Sequence changes in a minibinder against an Actinomycetes DapH/DapD/GlmU-related protein

The target was a DapH/DapD/GlmU-related protein from Actinomycetes, or possibly one domain of it.

Target sequence: MFLVTIAKRILFNRLPETKRVRMWPSLGQVGSDVRLTGYPNFGSEPFLIEIGSHVTISANVAFVNHDGGARVFRDASPNLHVYNRISVGSHVFIGMGTIILPGVTIGDRCVIGAGSVVTRDIPDGSVAVGVPCRVIKSIDEYETGVRLKGIDWPIGQYDESWRRKLLSLYPSPAVSKQRHT

Starting binder sequence: SLEDKVDAALKKALKKLSGVKNIDPEEVFKIMKPFIMSFLSPGDDDDDSIPFPFVVTDSDGNKYFLTVEVKR

Structure prediction before any mutation:
Amino acid sequence: MFLVTIAKRILFNRLPETKRVRMWPSLGQVGSDVRLTGYPNFGSEPFLIEIGSHVTISANVAFVNHDGGARVFRDASPNLHVYNRISVGSHVFIGMGTIILPGVTIGDRCVIGAGSVVTRDIPDGSVAVGVPCRVIKSIDEYETGVRLKGIDWPIGQYDESWRRKLLSLYPSPAVSKQRHT
Amino acid sequence: SLEDKVDAALKKALKKLSGVKNIDPEEVFKIMKPFIMSFLSPGDDDDDSIPFPFVVTDSDGNKYFLTVEVKR
């Protein structure tokens, strides 16, 4: 008798970002161009999760479809369970370490800031951050700021020329005798 | 074909299990092939080479690390 397993973390890191989601075939509907940039937590009920197209999910984003707090009533209600769906629209970025609670819908064209706890629906076209996660601006306002401070660089060309360019654009602060002259 | 390339890669990797007691390479082949095929498709990412990292554990708890690399 023997067991065959996959080294999931190793496989994940070897897969192209857009193929990583295939490691969770029990997810609900998943659109095209869904990028997992780091290892996710889809939890115990991935079939209750839907994700649109053109979605980036950063590392350590947790999808919580089950309210385990119901267990505090287990003596009187030993079989009580609380579940709900989570839906993510299209053209969405979810920052690392975000926690999404049961029943949440994140709309289309949204940016969710890192470390957020999303407790309620996020309307289309929103930038939302925090604990609890709140809308802080429209996606159009966010786009204006991004275009002012962003740079163009070829996707996938993250080599020594890229490193040198970034160091040139964002030099270390002067902390030597230049600061004292 | 893609399936022929997967079969060849699997057979090559499974040679490392030759003579290992209580491990049937044909049963390991049957388990690993559908998993690998679920990630690969003809005409998609033809130049990609993905080394699939499997672990086979026998009844004594010994672990055999296999990497299956499909050249496309």

All structures and binding effects described here were computed, and none was measured experimentally.

1. Computationally, the binder carrying F35Y and P51S bound more favorably than the starting design and became the running best. In its second helix, Tyr35 kept phenylalanine's contacts with target Ile6 and Leu11. In its first strand, Ser51 retained proline's packing and backbone hydrogen bond to target Arg14 and added a side-chain hydrogen bond. That bond may have helped, but the changes were not tested separately.

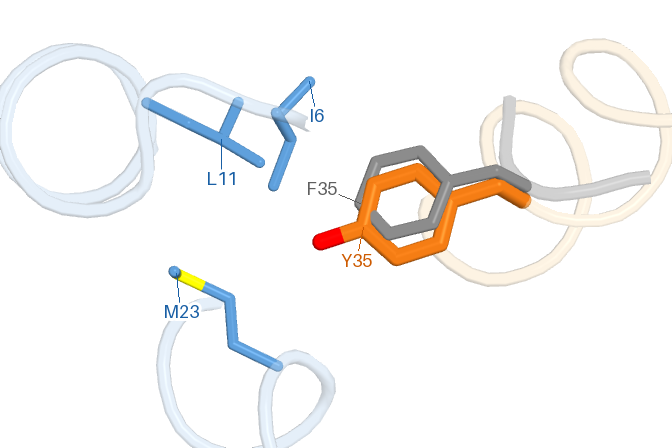
F35Y beside target Ile6, Leu11 and Met23, with the old side chain gray, the new one orange and target residues blue. Throughout, dashed lines are the polar contacts of just the one model drawn; the discussion ignores those that don't recur across predictions.

2. For the I23L and V55T variant, predicted binding strength grew, and both changes were kept. Binder loop residue 23 still lay against target Phe2, and strand residue 55 kept its backbone hydrogen bonds to target Thr5. Binder Ile31 gained contact with Phe2, while binder Val28 and Val56 lost packing against target Val4 and Phe2, respectively. This reshuffling did not clearly explain the gain.

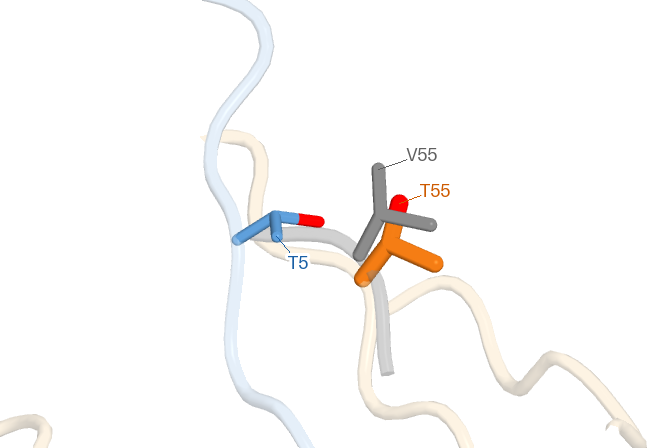
V55T beside target Thr5.

3. The modelled complex bearing P42I and D44G was much looser than with the running best. In the binder's loop, Ile42 reached target Leu15, Lys19, Arg22 and Met23, whereas proline had made no lasting contact. However, Gly44 gave up a salt bridge to Lys19, and binder Phe39 and Ile50 lost contacts. These losses apparently outweighed the new packing.

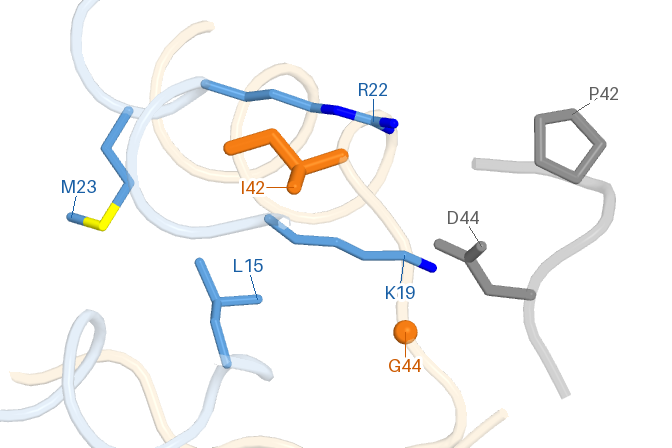
P42I and D44G near target Leu15, Lys19, Arg22 and Met23, with the old binder overlaid on the new pose.

4. In this binder, L40E and T55L sharply reduced predicted binding. Binder Leu40 had only grazed target Lys19 and Arg22 from the loop, while Thr55 had bonded through its backbone to target Thr5. The variant could not be placed reliably on the target, leaving the cause unresolved.

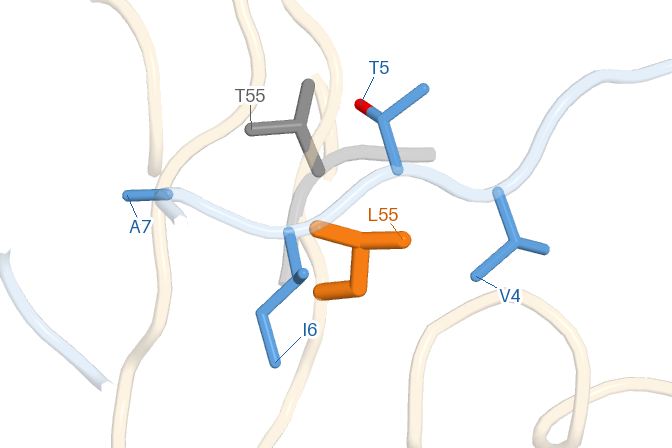
T55L overlaid on the earlier design's pose, beside target Val4, Thr5, Ile6 and Ala7.

5. Predicted affinity after S38N and D44N was greatly reduced. Binder helix residue 38, previously in marginal contact with target Arg22, now formed hydrogen bonds with it. The binder's neutral Asn44, though similar in size to aspartate, lost the salt bridge and packing with target Lys19. As in round 3, this suggested that the negative charge mattered.

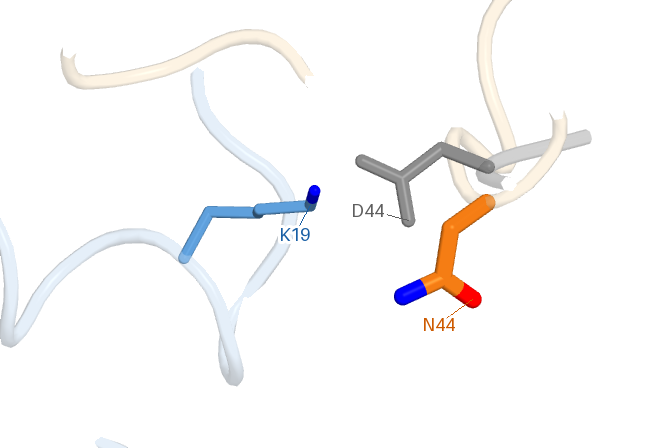
D44N beside target Lys19.

6. Under Y35I and F52A, the computed interface became far weaker. Binder Tyr35 and Phe52 had both covered target Ile6 and Leu11, from the helix and strand respectively. No dependable arrangement emerged for the variant, but removing both rings plausibly left this hydrophobic patch poorly packed.

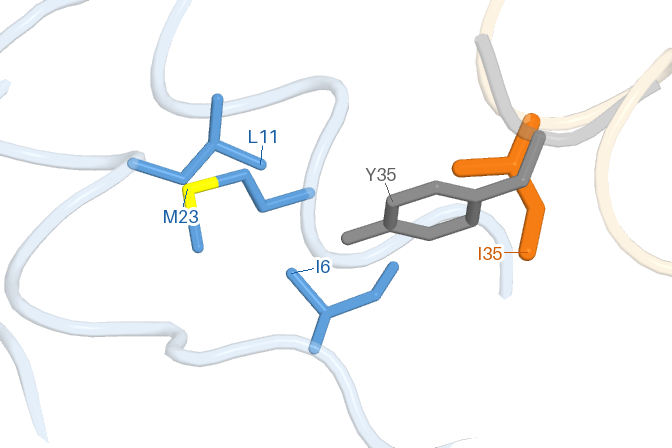
Y35I beside target Ile6, Leu11 and Met23.

7. Computationally, the binder carrying D46E and V56E bound far less favorably than the running best. Its loop residue Asp46 had rested on target Pro16, and its strand residue Val56 had lightly touched target Leu3 and Val4. A charge beside those nonpolar residues may have been costly, although the variant's placement was too uncertain to tell.

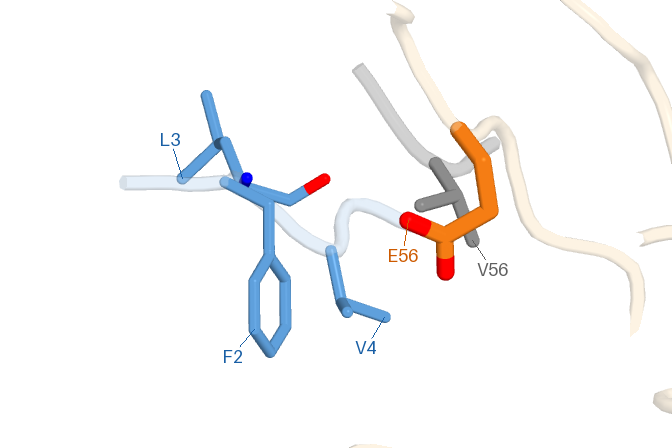
V56E overlaid on the earlier design's pose, beside target Phe2, Leu3 and Val4.

8. For the S38G and S51R variant, predicted binding strength shrank. Binder residue 38 remained marginal to target Arg22. Binder Arg51 kept the packing and backbone bond to target Arg14 but replaced serine's side-chain hydrogen bond with a nearby like charge. Repulsion was a plausible cause, as was glycine's tendency to destabilize helices.

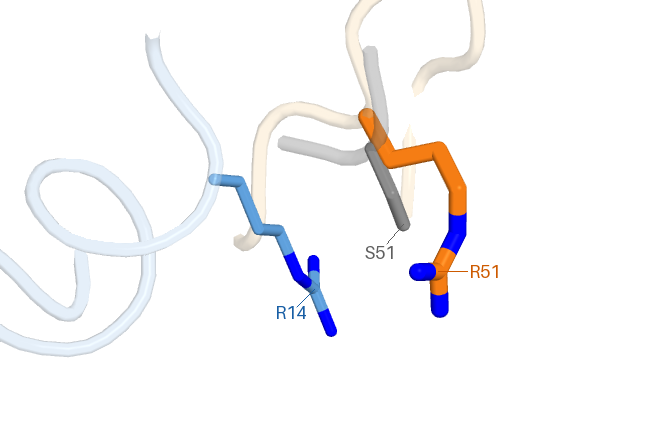
S51R beside target Arg14.

9. The complex bearing V28N and F54Y was predicted to be much looser than with the running best. Binder helix residue Asn28 added target Val4 to its Phe2 contact, and strand residue Tyr54 added target Thr5 to Val4 and Ile6. Elsewhere, binder Tyr35 bonded to the backbone of target Met23, but it and binder Phe39 both left target Leu11. Polar groups may have suited this hydrophobic surface poorly.

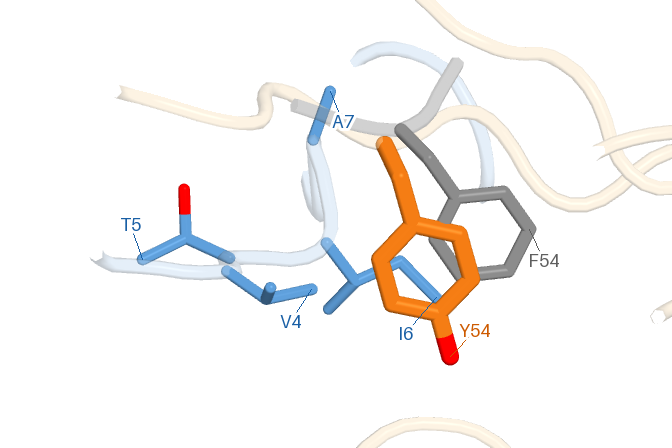
F54Y beside target Val4, Thr5, Ile6 and Ala7.

10. In this binder, L23F and I31W reduced modelled binding. Binder Phe23 still met target Phe2, but helix residue Trp31 touched only target Val4, where isoleucine had spanned both. The bulkier rings perhaps fitted less well than the aliphatic side chains.

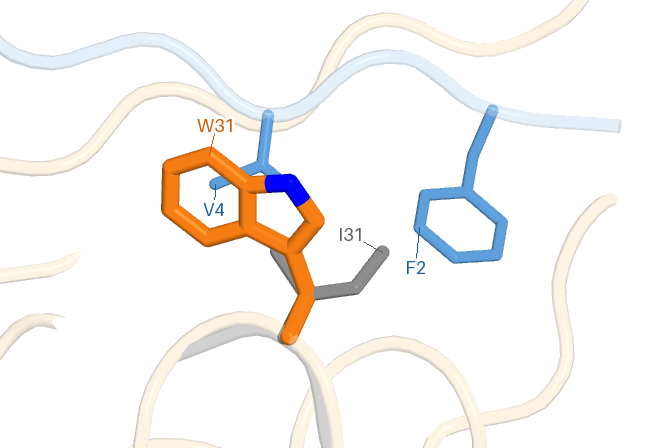
I31W beside target Phe2 and Val4.

11. Expected affinity after L40Y and F54Y fell steeply. Binder Leu40 had skirted target Lys19 and Arg22, and binder Phe54 had pressed against target Val4 and Ile6. The variant had no trustworthy bound structure. A second loss involving F54Y cast suspicion on the added hydroxyl, without isolating it.

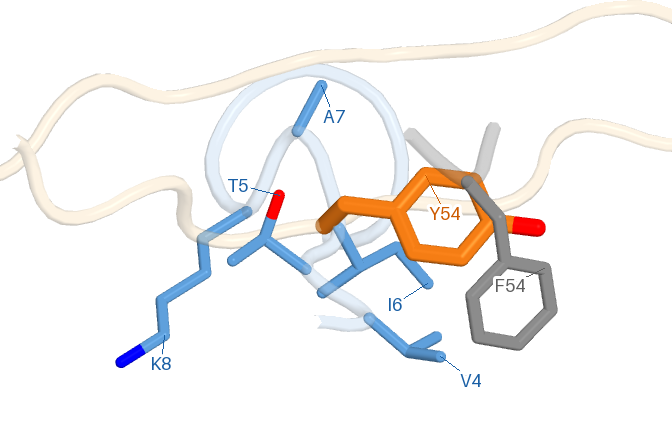
F54Y overlaid on the earlier design's pose, beside target Val4 through Lys8.

12. Under D47F and T55A, the predicted interface became stronger, giving a new running best. In the binder's loop, Phe47 packed against target Lys19, which aspartate had hardly reached, possibly using the lysine's hydrocarbon stem. Binder Asp44 lost its packing there but kept the salt bridge. Binder Ala55 preserved the backbone bonds to target Thr5. Either change could have supplied the gain.

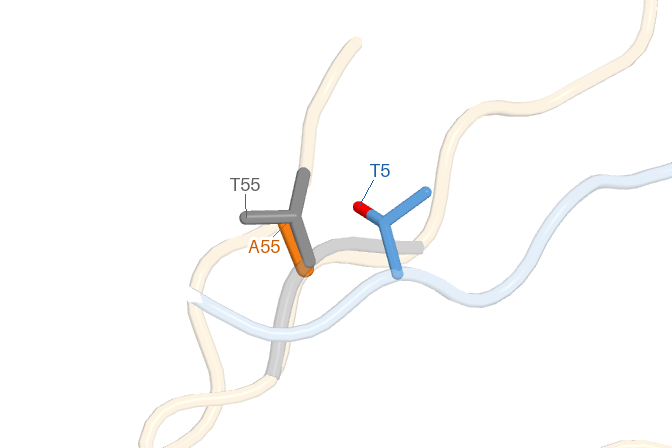
T55A beside target Thr5.

13. Computationally, the binder carrying S38N and D44G bound much less favorably than the running best. Its Asn38, like serine, only brushed target Arg22. Target Lys19 lost its salt bridge to binder residue 44, its backbone bond from binder Phe39 and its packing with binder Phe47. Asp44 therefore seemed to help organize this region.

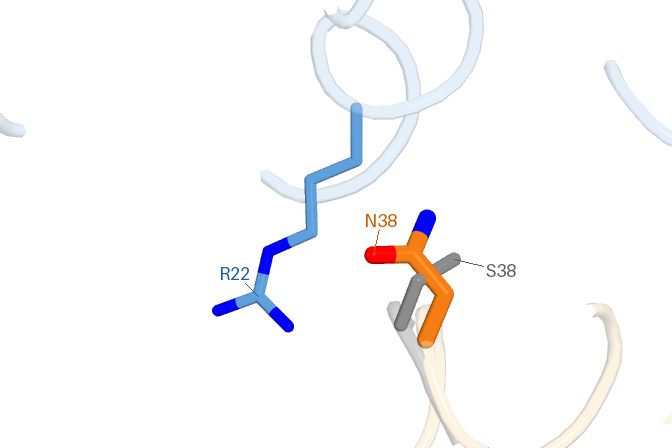
S38N beside target Arg22.

14. For the M32Y and L40I variant, computed binding strength shrank markedly. Binder helix residue 32 shifted from target Val4 to Ile6, while residue 40 stayed peripheral. Binder Phe52 and Pro53 lost Ile6, and Ser51 lost its backbone bond to target Arg14. Despite new contacts with target Phe2, Thr18 and Lys19, the tyrosine may have crowded the binder's strand away.

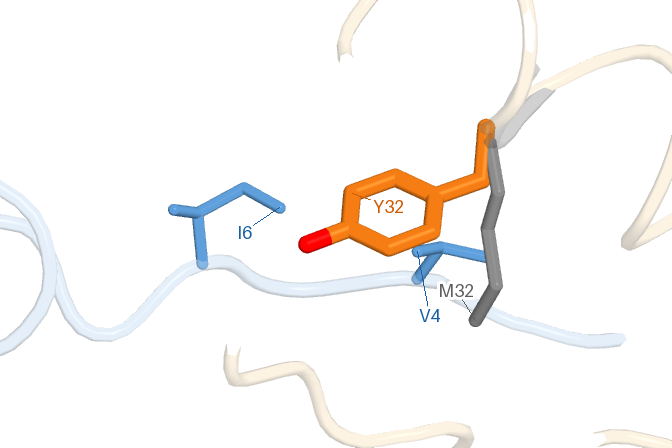
M32Y beside target Val4 and Ile6.

15. The modelled complex bearing E27M and S51Y was far looser than with the running best. Binder helix residue 27 still contacted target Phe2, but Tyr51 lost the packing and backbone bond to target Arg14. Binder Phe52 and Pro53 left target Ile6, and Pro53 no longer paired with target Ala7. The large ring probably disturbed the strand more than contacts gained elsewhere could offset.

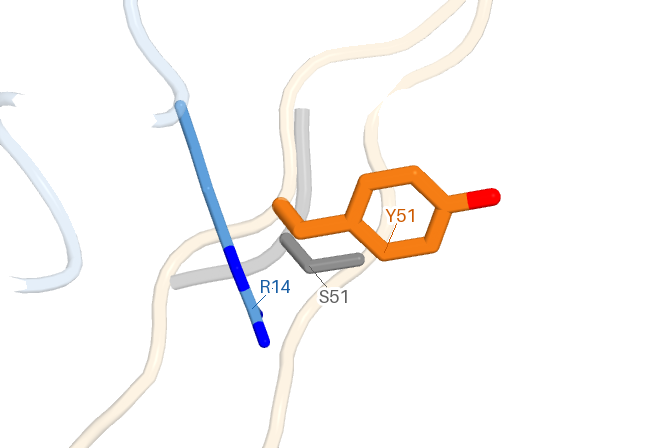
S51Y beside target Arg14.

16. In this binder, Y35Q and A55T greatly reduced predicted binding. Binder Gln35 lost target Leu11 and scarcely reached Ile6, which binder Phe52 also released. Binder Thr55 kept its backbone pairing with target Thr5 but lost a further hydrogen bond there. Because threonine had been tolerated earlier, the missing aromatic ring was the likelier main cause.

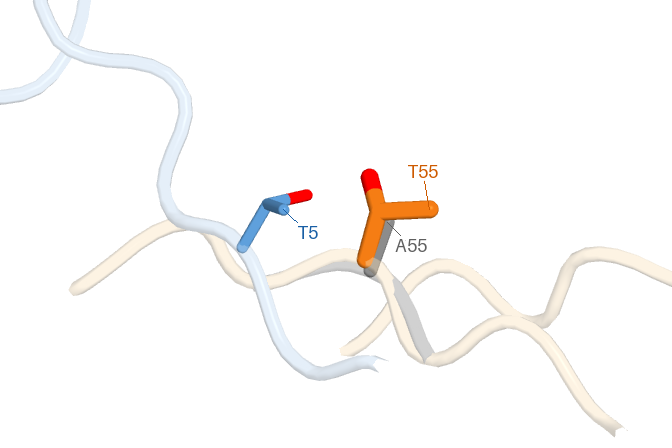
A55T beside target Thr5.

The best design overall came from round 12 and carried I23L, F35Y, D47F, P51S and V55A relative to the start. It was predicted to bind far better than the starting binder, with a confidently modelled interface.

Final binder sequence: SLEDKVDAALKKALKKLSGVKNLDPEEVFKIMKPYIMSFLSPGDDDFDSISFPFAVTDSDGNKYFLTVEVKR

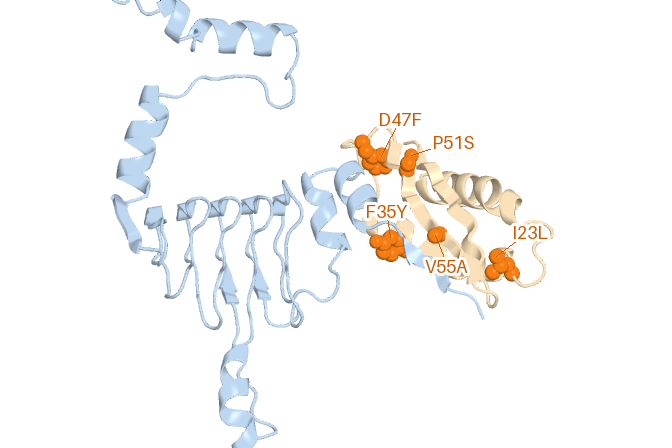
The final complex, with the target pale blue, the binder pale orange and side chains that differ from the start as orange spheres.

The predictions favored a binder that paired with the target's N-terminal segment, the backbones of binder Pro53, Ala55, Thr57 and Ser59 bonding to target Ala7, Thr5, Leu3 and Met1. Alongside, they favored aliphatic side chains at binder positions 23, 28 and 31 around target Phe2, and flexible Met32 against target Val4. Aromatic rings at binder positions 35, 39, 52 and 54 covered the hydrophobic surface formed by target Val4, Ile6, Leu11 and Leu15. Small residues suited binder positions 51 and 55, while target Lys19 was best met by acidic binder residues 44 and 46 together with Phe47.

The predictions disfavored removing the binder's charge at 44 or its rings at 35 and 52, adding bulk at 31, 32 or 51, and adding polarity at 28, 54 or 56. Every variant that replaced binder Leu40 also fared poorly, for reasons its sparse contacts did not reveal. Since all changes came in pairs, these preferences for single positions remained inferences.